# Reading an antibody's interface with a Sphingomonas DUF4102 protein

Our starting design is an antibody Fv that sits across a set of loops and strands on a DUF4102 domain-containing protein from Sphingomonas. Every structure and binding effect here is a computed prediction, not a measurement.

Target: MALTALAIRNAKPRAKPHKLADAHSLYLLITPSGAKYWRLGYRFLDKQKTLALGVWPDVGLAEARDKRDAARKLIADSVDPLIETRRRKLCAQIDATIFQGCRRGMVS

Starting design: VH: QVKLQQSGAEFVKAGASVKLSCKTSGYTSTIYIVHWVKQSPGQGLEWIGEILADEGQTNYNQKFKGKATLTVDKSSSTAYMHLNSLTSEDSAVYYCTSTNEDDISWGQGTTVTVSS VL: DIELTQSPLSLPVSLGDQASISCTSSQSLLDSDGKNTLHWYLQKPGQSPKLLIYTASNLDSGVPDRFSGSGSGTDFTLKISRVEAADLGIYFCSQAEQNPITFGGGTKLEIK

Here is the predicted structure of the unmutated complex.
């Protein structure tokens, strides 16, 4: 059953964490305090894994679905999206450092 | 079977800091959430905050922001709570709890006693 | 913050008595689906709290059916049809309708 923004907004916490499922193994994890986290369940190399896709409402339903679809493409190409996310973060940090150290007149 | 083992009692002076630990076992393949709860004789139970054991994301009671900092070490399955700038009002029993979709487990509690 | 007021603070009973504990919320805990985010915990002497009842009226797994919960909106009640020695301790209500999670002040169920 596909989620709606209204169902997400109205979802109430329970004494135990619970999930509201969307399609293709995307779900919203609702904590006992009422925090709402986007997660994607997936299998990679015969291991069950979970990818964090962000926090409601900072990441809305449409953006969560876009992130799910991007992750699913990586899985289809035999790339672990968890490892790819770490690699992209590291490369972004390296690029920012290179830009800081590679100002005009400093880098040949 | 899920078990939570909390660190031992703390006897500290006002102004000091303390770091409490909560080691979990039996959740090795399950996403779980660790909550911290303060129990004072005159105030009952107060929820301090929660931390996701896998991602380290936190949600705090605003009252305890600045007082408590929650962290997790995934490799040792241990959650931590750091309490700073202690006063006598921080003297309490502190519980960790661990929850997943099936179970809620509570640690045995850690007594913190703050002297002036 | 949502405040929860429990009554009575102390409830002396004889074994076999019926017991009734009240929890009143400063704001409604009822959602649009008719569910109340109100939970009950029991802390037995020398032990940590344990969940008894969730969402006002649902018994947690393994909780005897002599426990029941009722109420809606702002007024909630926990009842024990026949008190046993294992039921003694402090009962807390809790809400998660709004952050932060808050607790009632507790009701001590004790032998008179």
């Amino acid at each position: 059953m596909a989620l709606t923004a209204l169902a997400i907004r109205n979802a109430k916490p329970r004494a135990k964490p619970h999930k509201l499922a969307d399609a293709h193994s995307l779900y919203l994890l609702i904590t006992p305090s009422g925090a709402k986290y986007w997660r994607l369940g997936y299998r990679f190399l015969d291991k069950q894994k979970t990818l964090a896709l962000g926090v409601w409402p900072d990441v809305g339903l449409a953006e969560a679905r876009d992130k799910r679809d991007a992750a699913r493409k990586l899985i289809a190409d035999s790339v672990d999206p968890l490892i790819e996310t770490r690699r992209r973060k590291l490369c972004a940090q390296i690029d920012a450092t290179i830009f800081q150290g590679c100002r005009r007149g400093m880098v040949s | 079977q899920v078990k939570l083992q909390q660190s031992g009692a703390e006897f500290v002076k006002a102004g000091a800091s303390v770091k409490l630990s909560c080691k979990t076992s039996g959740y090795t393949s399950t996403i779980y959430i660790v909550h911290w709860v303060k129990q004072s004789p005159g105030q009952g139970l107060e929820w301090i905050g929660e931390i996701l054991a896998d991602e380290g994301q936190t949600n705090y009671n605003q009252k305890f922001k600045g007082k408590a900092t929650l962290t997790v070490d995934k490799s040792s399955s241990t959650a931590y709570m750091h309490l700073n700038s202690l006063t006598s009002e921080d003297s309490a029993v502190y519980y960790c709890t661990s929850t997943n979709e099936d179970d809620i487990s509570w640690g045995q509690g850690t007594t913190v006693t703050v002297s002036s | 913050d949502i405040e929860l007021t429990q009554s009575p603070l102390s409830l002396p009973v004889s074994l076999g008595d019926q017991a009734s504990i009240s929890c009143t919320s400063s704001q409604s805990l009822l959602d649009s689906d008719g569910k109340n985010t109100l939970h009950w915990y029991l802390q037995k002497p020398g032990q940590s709290p344990k969940l008894l009842i969730y969402t006002a009226s649902n018994l947690d797994s393994g909780v005897p059916d002599r426990f029941s919960g009722s109420g809606s909106g702002t007024d909630f009640t926990l009842k024990i049809s026949r008190v046993e020695a294992a039921d003694l301790g402090i009962y807390f209500c809790s809400q998660a309708e709004q952050n932060p999670i808050t607790f009632g002040g507790g009701t001590k169920l004790e032998i008179k």

HC and LC mark the binder's heavy and light chains, and numbering runs sequentially along each chain. The heavy chain's CDR-H2 meets target Thr31, Ser33, Tyr37 and Arg39, while CDR-H3 lies along target Ala15 to Lys19. The light chain touches target Lys12, Ala15 and Ser33. Each round tests a replacement against the parent, the best design so far.

## CDR-H2 and the light-chain loops

Does HC Gln57Glu, in CDR-H2, enhance predicted binding? No, it is essentially unaltered, and glutamine stays. Glutamate still rests against target Tyr37 and adds a salt bridge to target Arg39. Meanwhile, LC Glu97 loses its packing against target Lys12, which may offset the gain.

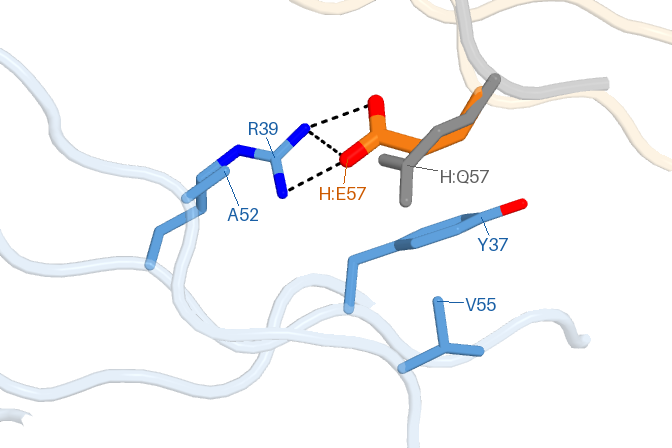
HC Gln57Glu is shown with the old side chain gray, the new one orange, and target Tyr37, Arg39, Ala52 and Val55 blue. These views use one predicted model apiece and draw its polar contacts as dashes; the text counts only contacts that most of the models share.

With LC Asp31Ile, in CDR-L1, is the binder expected to hold on as well as before? No, it holds less well. Both the small acid and the branched hydrocarbon lie against target Lys12, so the contacts leave the loss unexplained.

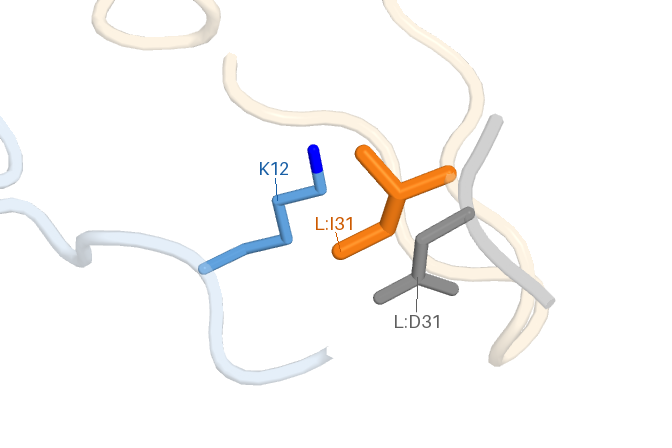
LC Asp31Ile is shown beside target Lys12.

Does LC Asp31Trp help or hurt predicted binding? It hurts. The large indole keeps the contact with target Lys12, leans on target Asn10 and hydrogen-bonds to its backbone. These additions do not explain the result, but they warn us against judging a design by added contacts.

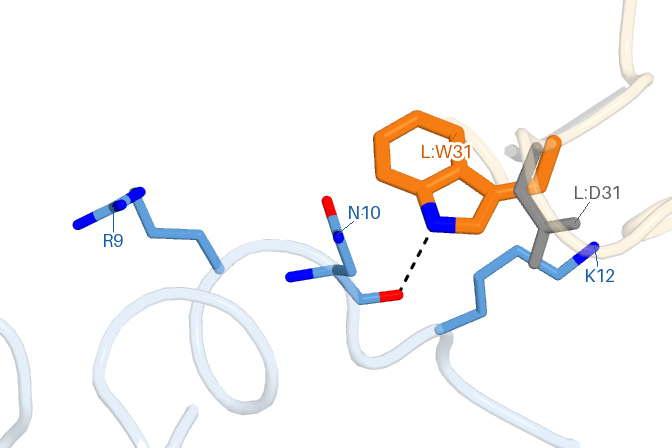
LC Asp31Trp appears with target Arg9, Asn10 and Lys12.

Is LC Thr37Arg, also in CDR-L1, better, worse or a tie? Worse, by prediction, so the starting design remains the parent. Threonine grazes target Pro13, whereas arginine hydrogen-bonds to its backbone and lies against target Lys12. LC Glu97 loses its packing on that lysine, and HC Lys74 ends up near target Arg86. Bringing positive charges together may be the cost.

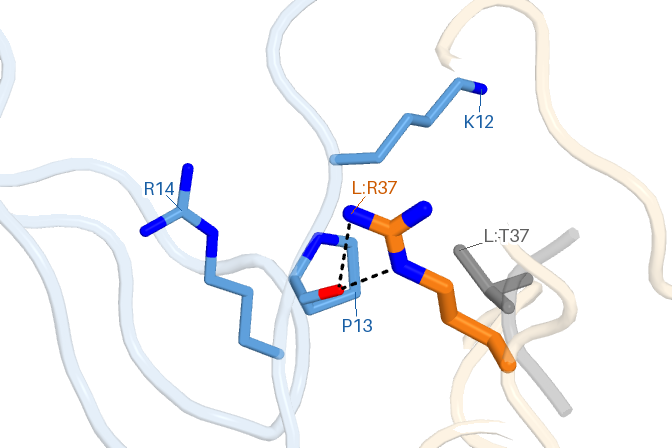
LC Thr37Arg appears with target Lys12, Pro13 and Arg14.

Does LC Asp60Glu, in CDR-L2, enhance modelled binding? Yes, it does, and it joins the parent. Aspartate has no lasting contact with the target, but glutamate forms a salt bridge with target Lys16. The charge is the same, so the extra methylene probably supplies the necessary reach.

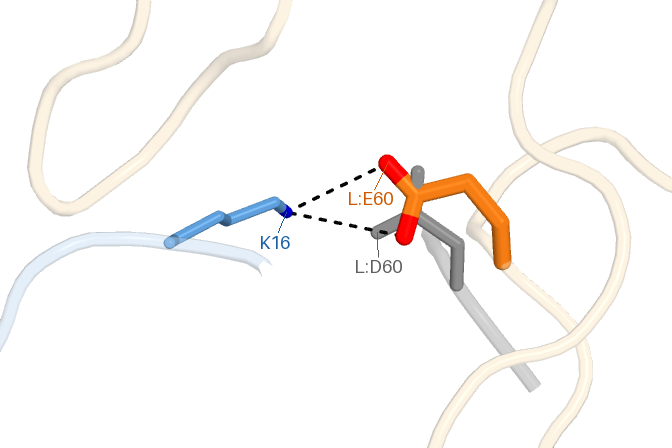
LC Asp60Glu is shown beside target Lys16.

## The heavy-chain loops

With HC Gln57Glu on this new parent, does the binder hold on as well? Yes, about as well in the prediction, and glutamine stays. Both residues touch target Tyr37. Here glutamine already hydrogen-bonds to target Arg39, so exchanging that bond for a salt bridge may add little.

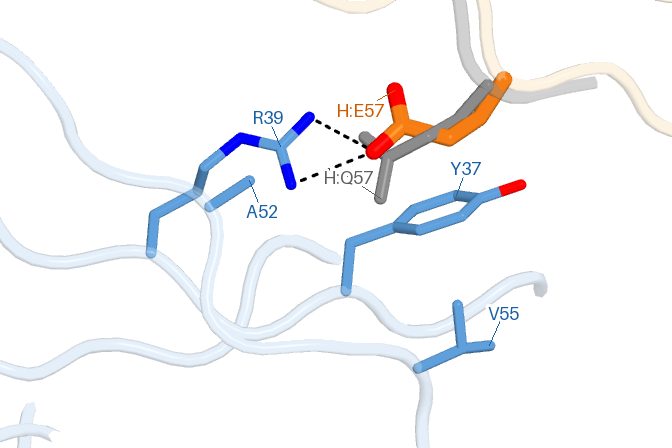
HC Gln57Glu appears with target Tyr37, Arg39, Ala52 and Val55.

Does HC Glu101Lys, in CDR-H3, help or hurt? It hurts predicted binding. Glutamate lies against target Lys19, while lysine gives up that contact and only brushes target Lys16 and Pro17. A positive side chain is plausibly unwelcome near these lysines.

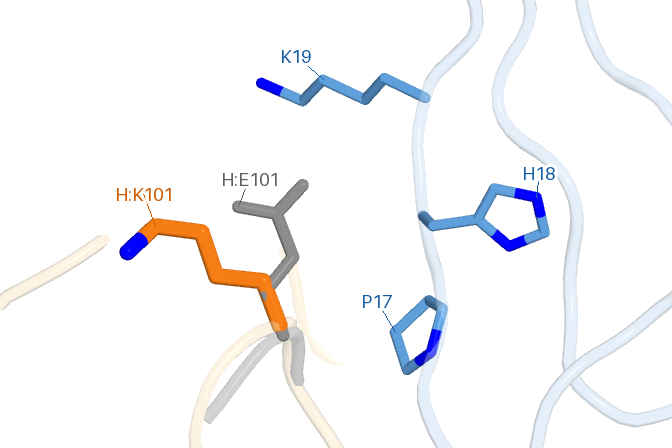
HC Glu101Lys appears with target Pro17, His18 and Lys19.

Would you call HC Glu55His, in CDR-H2, better, worse or a tie? Better, as computed, and it is carried forward. Glutamate touches only target Ala52. Histidine keeps that contact, settles against target Arg39 and Leu51, and hydrogen-bonds to both the side chain and backbone of target Thr50. A ring that can both pack and hydrogen-bond seems to suit this strand surface.

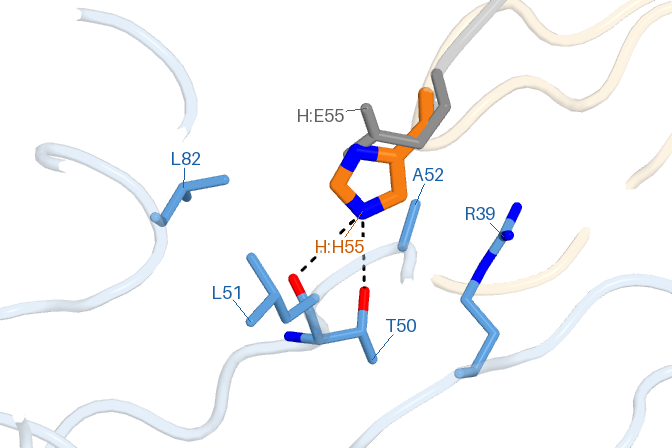
HC Glu55His appears with target Arg39, Thr50, Leu51, Ala52 and Leu82.

Does HC Asn100Ile, in CDR-H3, enhance binding? No, it reduces predicted binding. Asparagine lightly touches target Lys16 and Pro17, while isoleucine finds no stable partner. Elsewhere, LC Glu97 gains packing on target Lys12, but HC Ile31 loses target Leu29. The replacement may unsettle nearby loops without burying its own hydrophobic surface against the target.

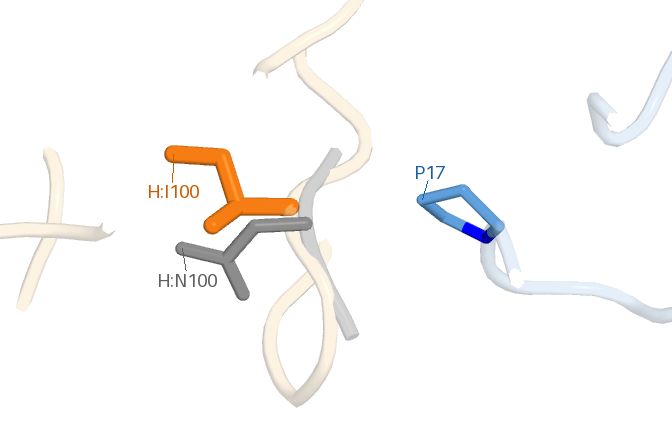
HC Asn100Ile is shown beside target Pro17.

With HC Ile33Val, in CDR-H1, is the modelled hold as good as before? Yes, about as good, and the parent is unchanged. The shorter valine keeps target Pro17 and trades target Thr31 for Pro32, while HC Leu52 picks up target Leu29. Either branched hydrophobic residue appears to fit.

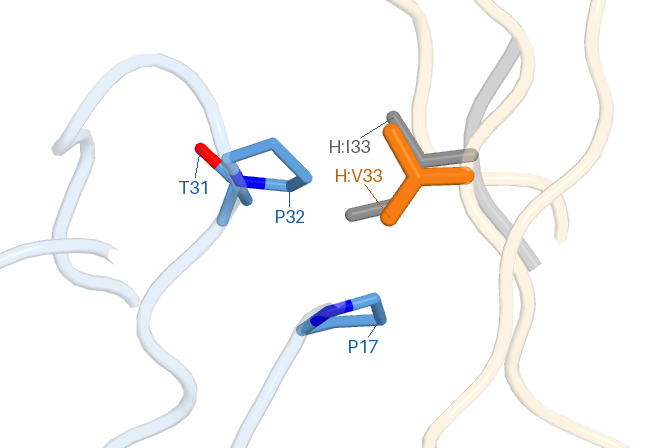
HC Ile33Val appears with target Pro17, Thr31 and Pro32.

Does HC Glu50Ile, in CDR-H2, help or hurt? It hurts predicted binding badly. Glutamate nestles against target Thr31 and hydrogen-bonds to it, as well as to the side chain and backbone of target Ser33. With isoleucine, the binder cannot be placed reliably on the target. A hydrocarbon side chain cannot accept those bonds, which suggests that a polar anchor is lost.

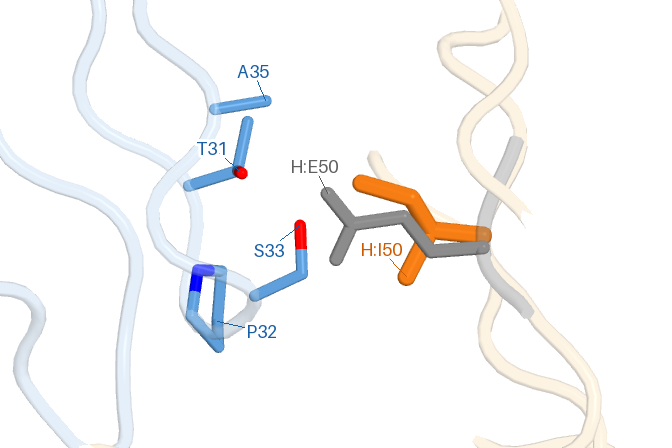
HC Glu50Ile appears with target Thr31, Pro32, Ser33 and Ala35.

## Along the target loop from Lys12 to Lys16

Is LC Tyr54Phe, in the framework, better, worse or a tie? A predicted tie, so tyrosine stays. Tyrosine only skims target Ala15, and phenylalanine makes no persistent contact. The hydroxyl seems to contribute little.

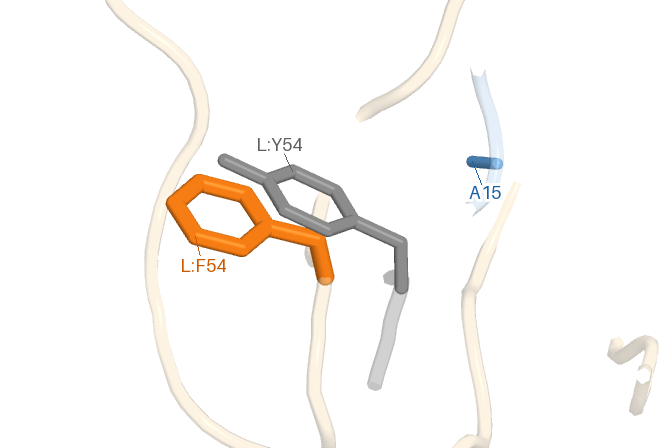
LC Tyr54Phe is shown beside target Ala15.

Does HC Ile104Val, in CDR-H3, enhance computed binding? No, it is about the same, and isoleucine stays. Valine, one carbon smaller, keeps target Lys16 but lets go of target Ala15. LC Glu97 gains packing against target Lys12, perhaps compensating.

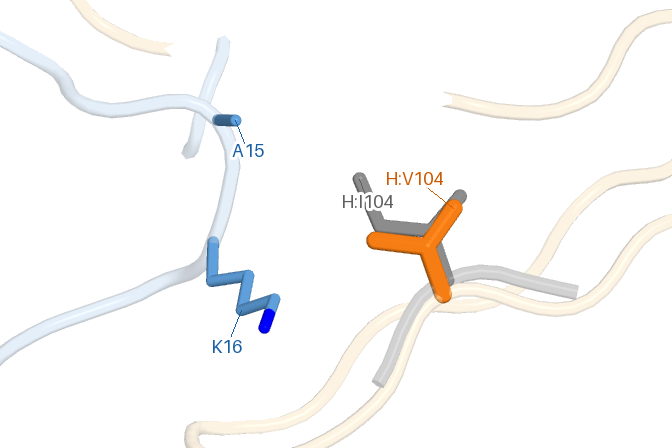
HC Ile104Val appears with target Ala15 and Lys16.

With LC Asp31Tyr, does the binder hold on as well as the parent? Yes, about as well by prediction, and aspartate stays. Tyrosine likewise rests on target Lys12, and HC Ile31 gains contact with target Thr50. Since isoleucine and tryptophan fare worse here on an earlier parent, neither lost charge nor added bulk alone explains this position.

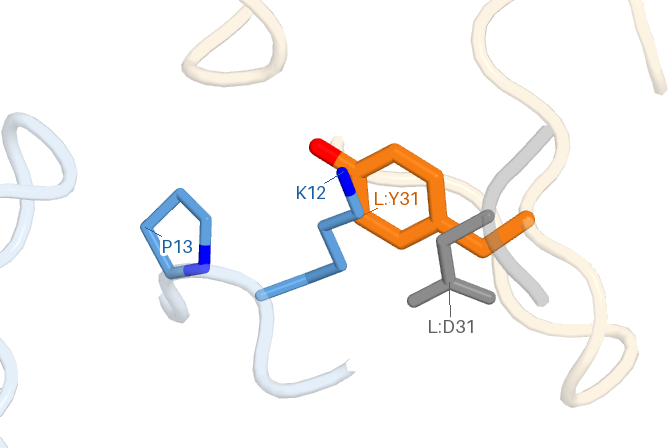
LC Asp31Tyr appears with target Lys12 and Pro13.

Does LC Glu60Tyr help or hurt? It hurts modelled binding, so glutamate stays. Tyrosine lies against target Lys16 but cannot keep the salt bridge, and a bridge gained between HC Glu101 and target Lys19 does not make up the difference. Taken with aspartate, this suggests that the position needs both negative charge and reach.

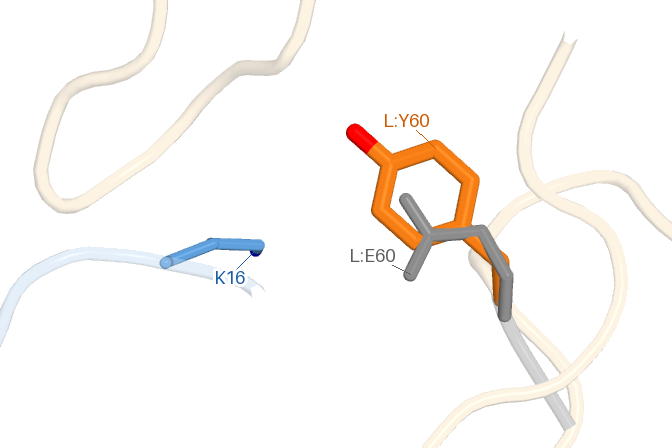
LC Glu60Tyr is shown beside target Lys16.

## CDR-H2 and CDR-H1 on the target's strands

Is HC Asp54Gln, in CDR-H2, better, worse or a tie? Far worse, in the prediction. Aspartate's salt bridge with target Arg39 gives way to hydrogen bonds with target Arg39 and Thr50. HC His55 and HC Gln57 both lose contacts with that arginine, and the histidine also loses its bond to the backbone of target Thr50. New packing of HC Glu50 on target Ser33 and HC Leu52 on target Leu29 does not rescue the design. The salt bridge may organize the surrounding loop.

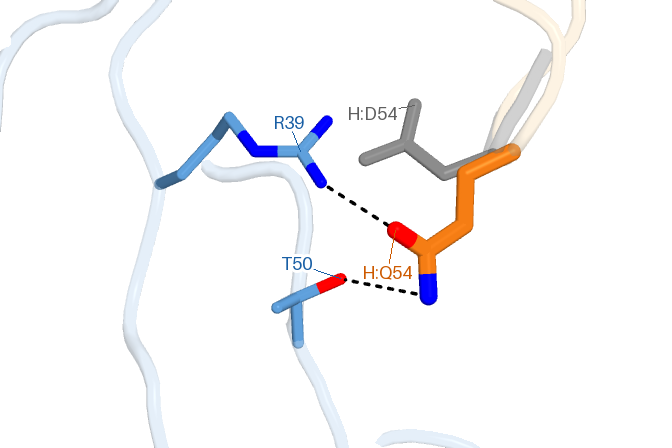
HC Asp54Gln appears with target Arg39 and Thr50.

Does HC Glu50Asp enhance predicted binding? No, it is roughly unaltered, and glutamate stays. The shorter acid loses target Thr31 and the backbone bond to target Ser33, but still hydrogen-bonds to that serine's side chain. LC Glu97 also gains packing on target Lys12. Set beside isoleucine, this suggests that a carboxylate reaching the serine is enough.

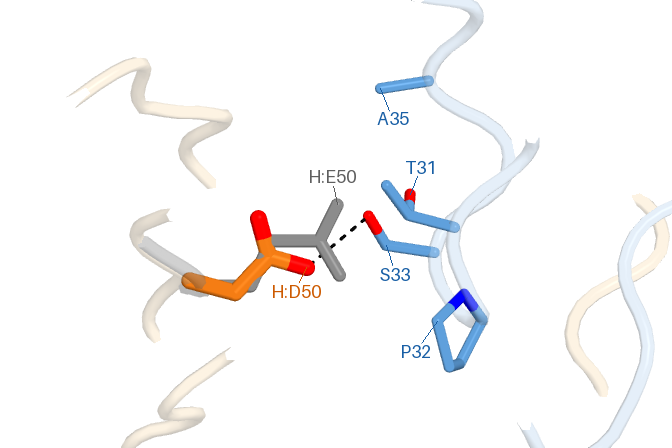
HC Glu50Asp appears with target Thr31, Pro32, Ser33 and Ala35.

With HC Ile31Trp, in CDR-H1, is the binder expected to hold on as well as before? Yes, and even better, so tryptophan is kept. Isoleucine touches target Leu29, while the broad indole spans target Leu29 and Pro17, plausibly covering more nonpolar surface. Elsewhere, HC Thr99 meets target Pro17, HC Glu101 forms a salt bridge with target Lys19, and LC His39 meets target Arg14. The gain comes even though HC His55 and HC Gln57 lose contacts with target Arg39, and the histidine loses its bond to the side chain of target Thr50.

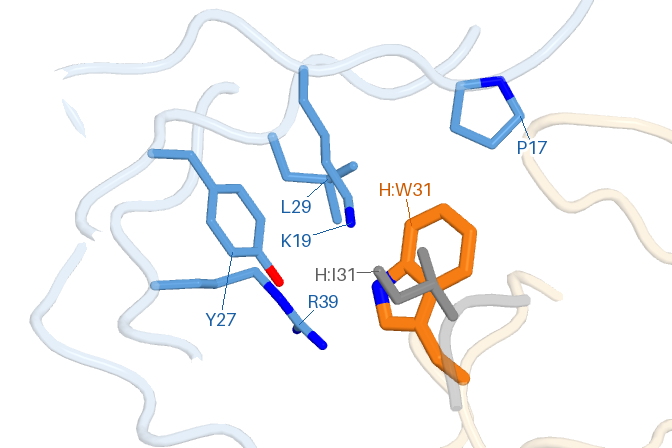
HC Ile31Trp appears with target Pro17, Lys19, Tyr27, Leu29 and Arg39.

## The whole interface

The best design carries LC Asp60Glu, HC Glu55His and HC Ile31Trp. It is predicted to bind far better than the starting design, and its interface is modelled with confidence.

Final design: VH: QVKLQQSGAEFVKAGASVKLSCKTSGYTSTWYIVHWVKQSPGQGLEWIGEILADHGQTNYNQKFKGKATLTVDKSSSTAYMHLNSLTSEDSAVYYCTSTNEDDISWGQGTTVTVSS VL: DIELTQSPLSLPVSLGDQASISCTSSQSLLDSDGKNTLHWYLQKPGQSPKLLIYTASNLESGVPDRFSGSGSGTDFTLKISRVEAADLGIYFCSQAEQNPITFGGGTKLEIK

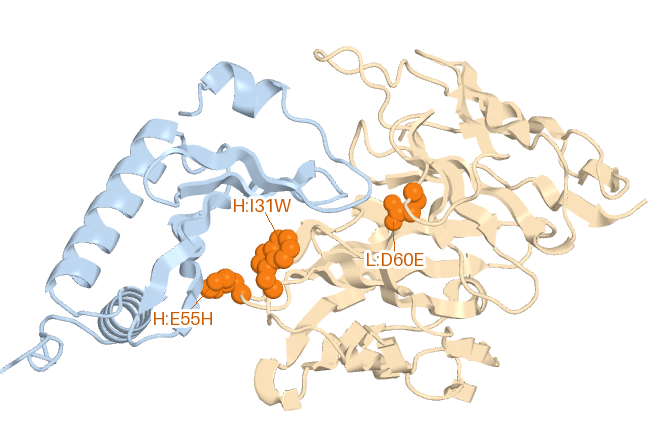
The final complex shows the target in pale blue and the binder in pale orange, with side chains that differ from the start as orange spheres.

So what does this target want from a binder? The predictions favor acids at two apparent anchors: glutamate or aspartate at HC 50, facing target Ser33, and aspartate at HC 54, facing target Arg39. They also favor glutamates at LC 60 and HC 101, opposite target Lys16 and Lys19. Around these, they reward a hydrogen-bonding ring at HC 55 and a broad aromatic at HC 31, while valine or isoleucine serves at HC 33 and HC 104.

They argue against making HC 50 or HC 100 hydrophobic, neutralizing HC 54 or LC 60, adding positive charge at LC 37 or HC 101, and placing isoleucine or tryptophan at LC 31. Overall, they favor acids that reach their partners, with added packing around target Pro17, Leu29 and Thr50 to Ala52.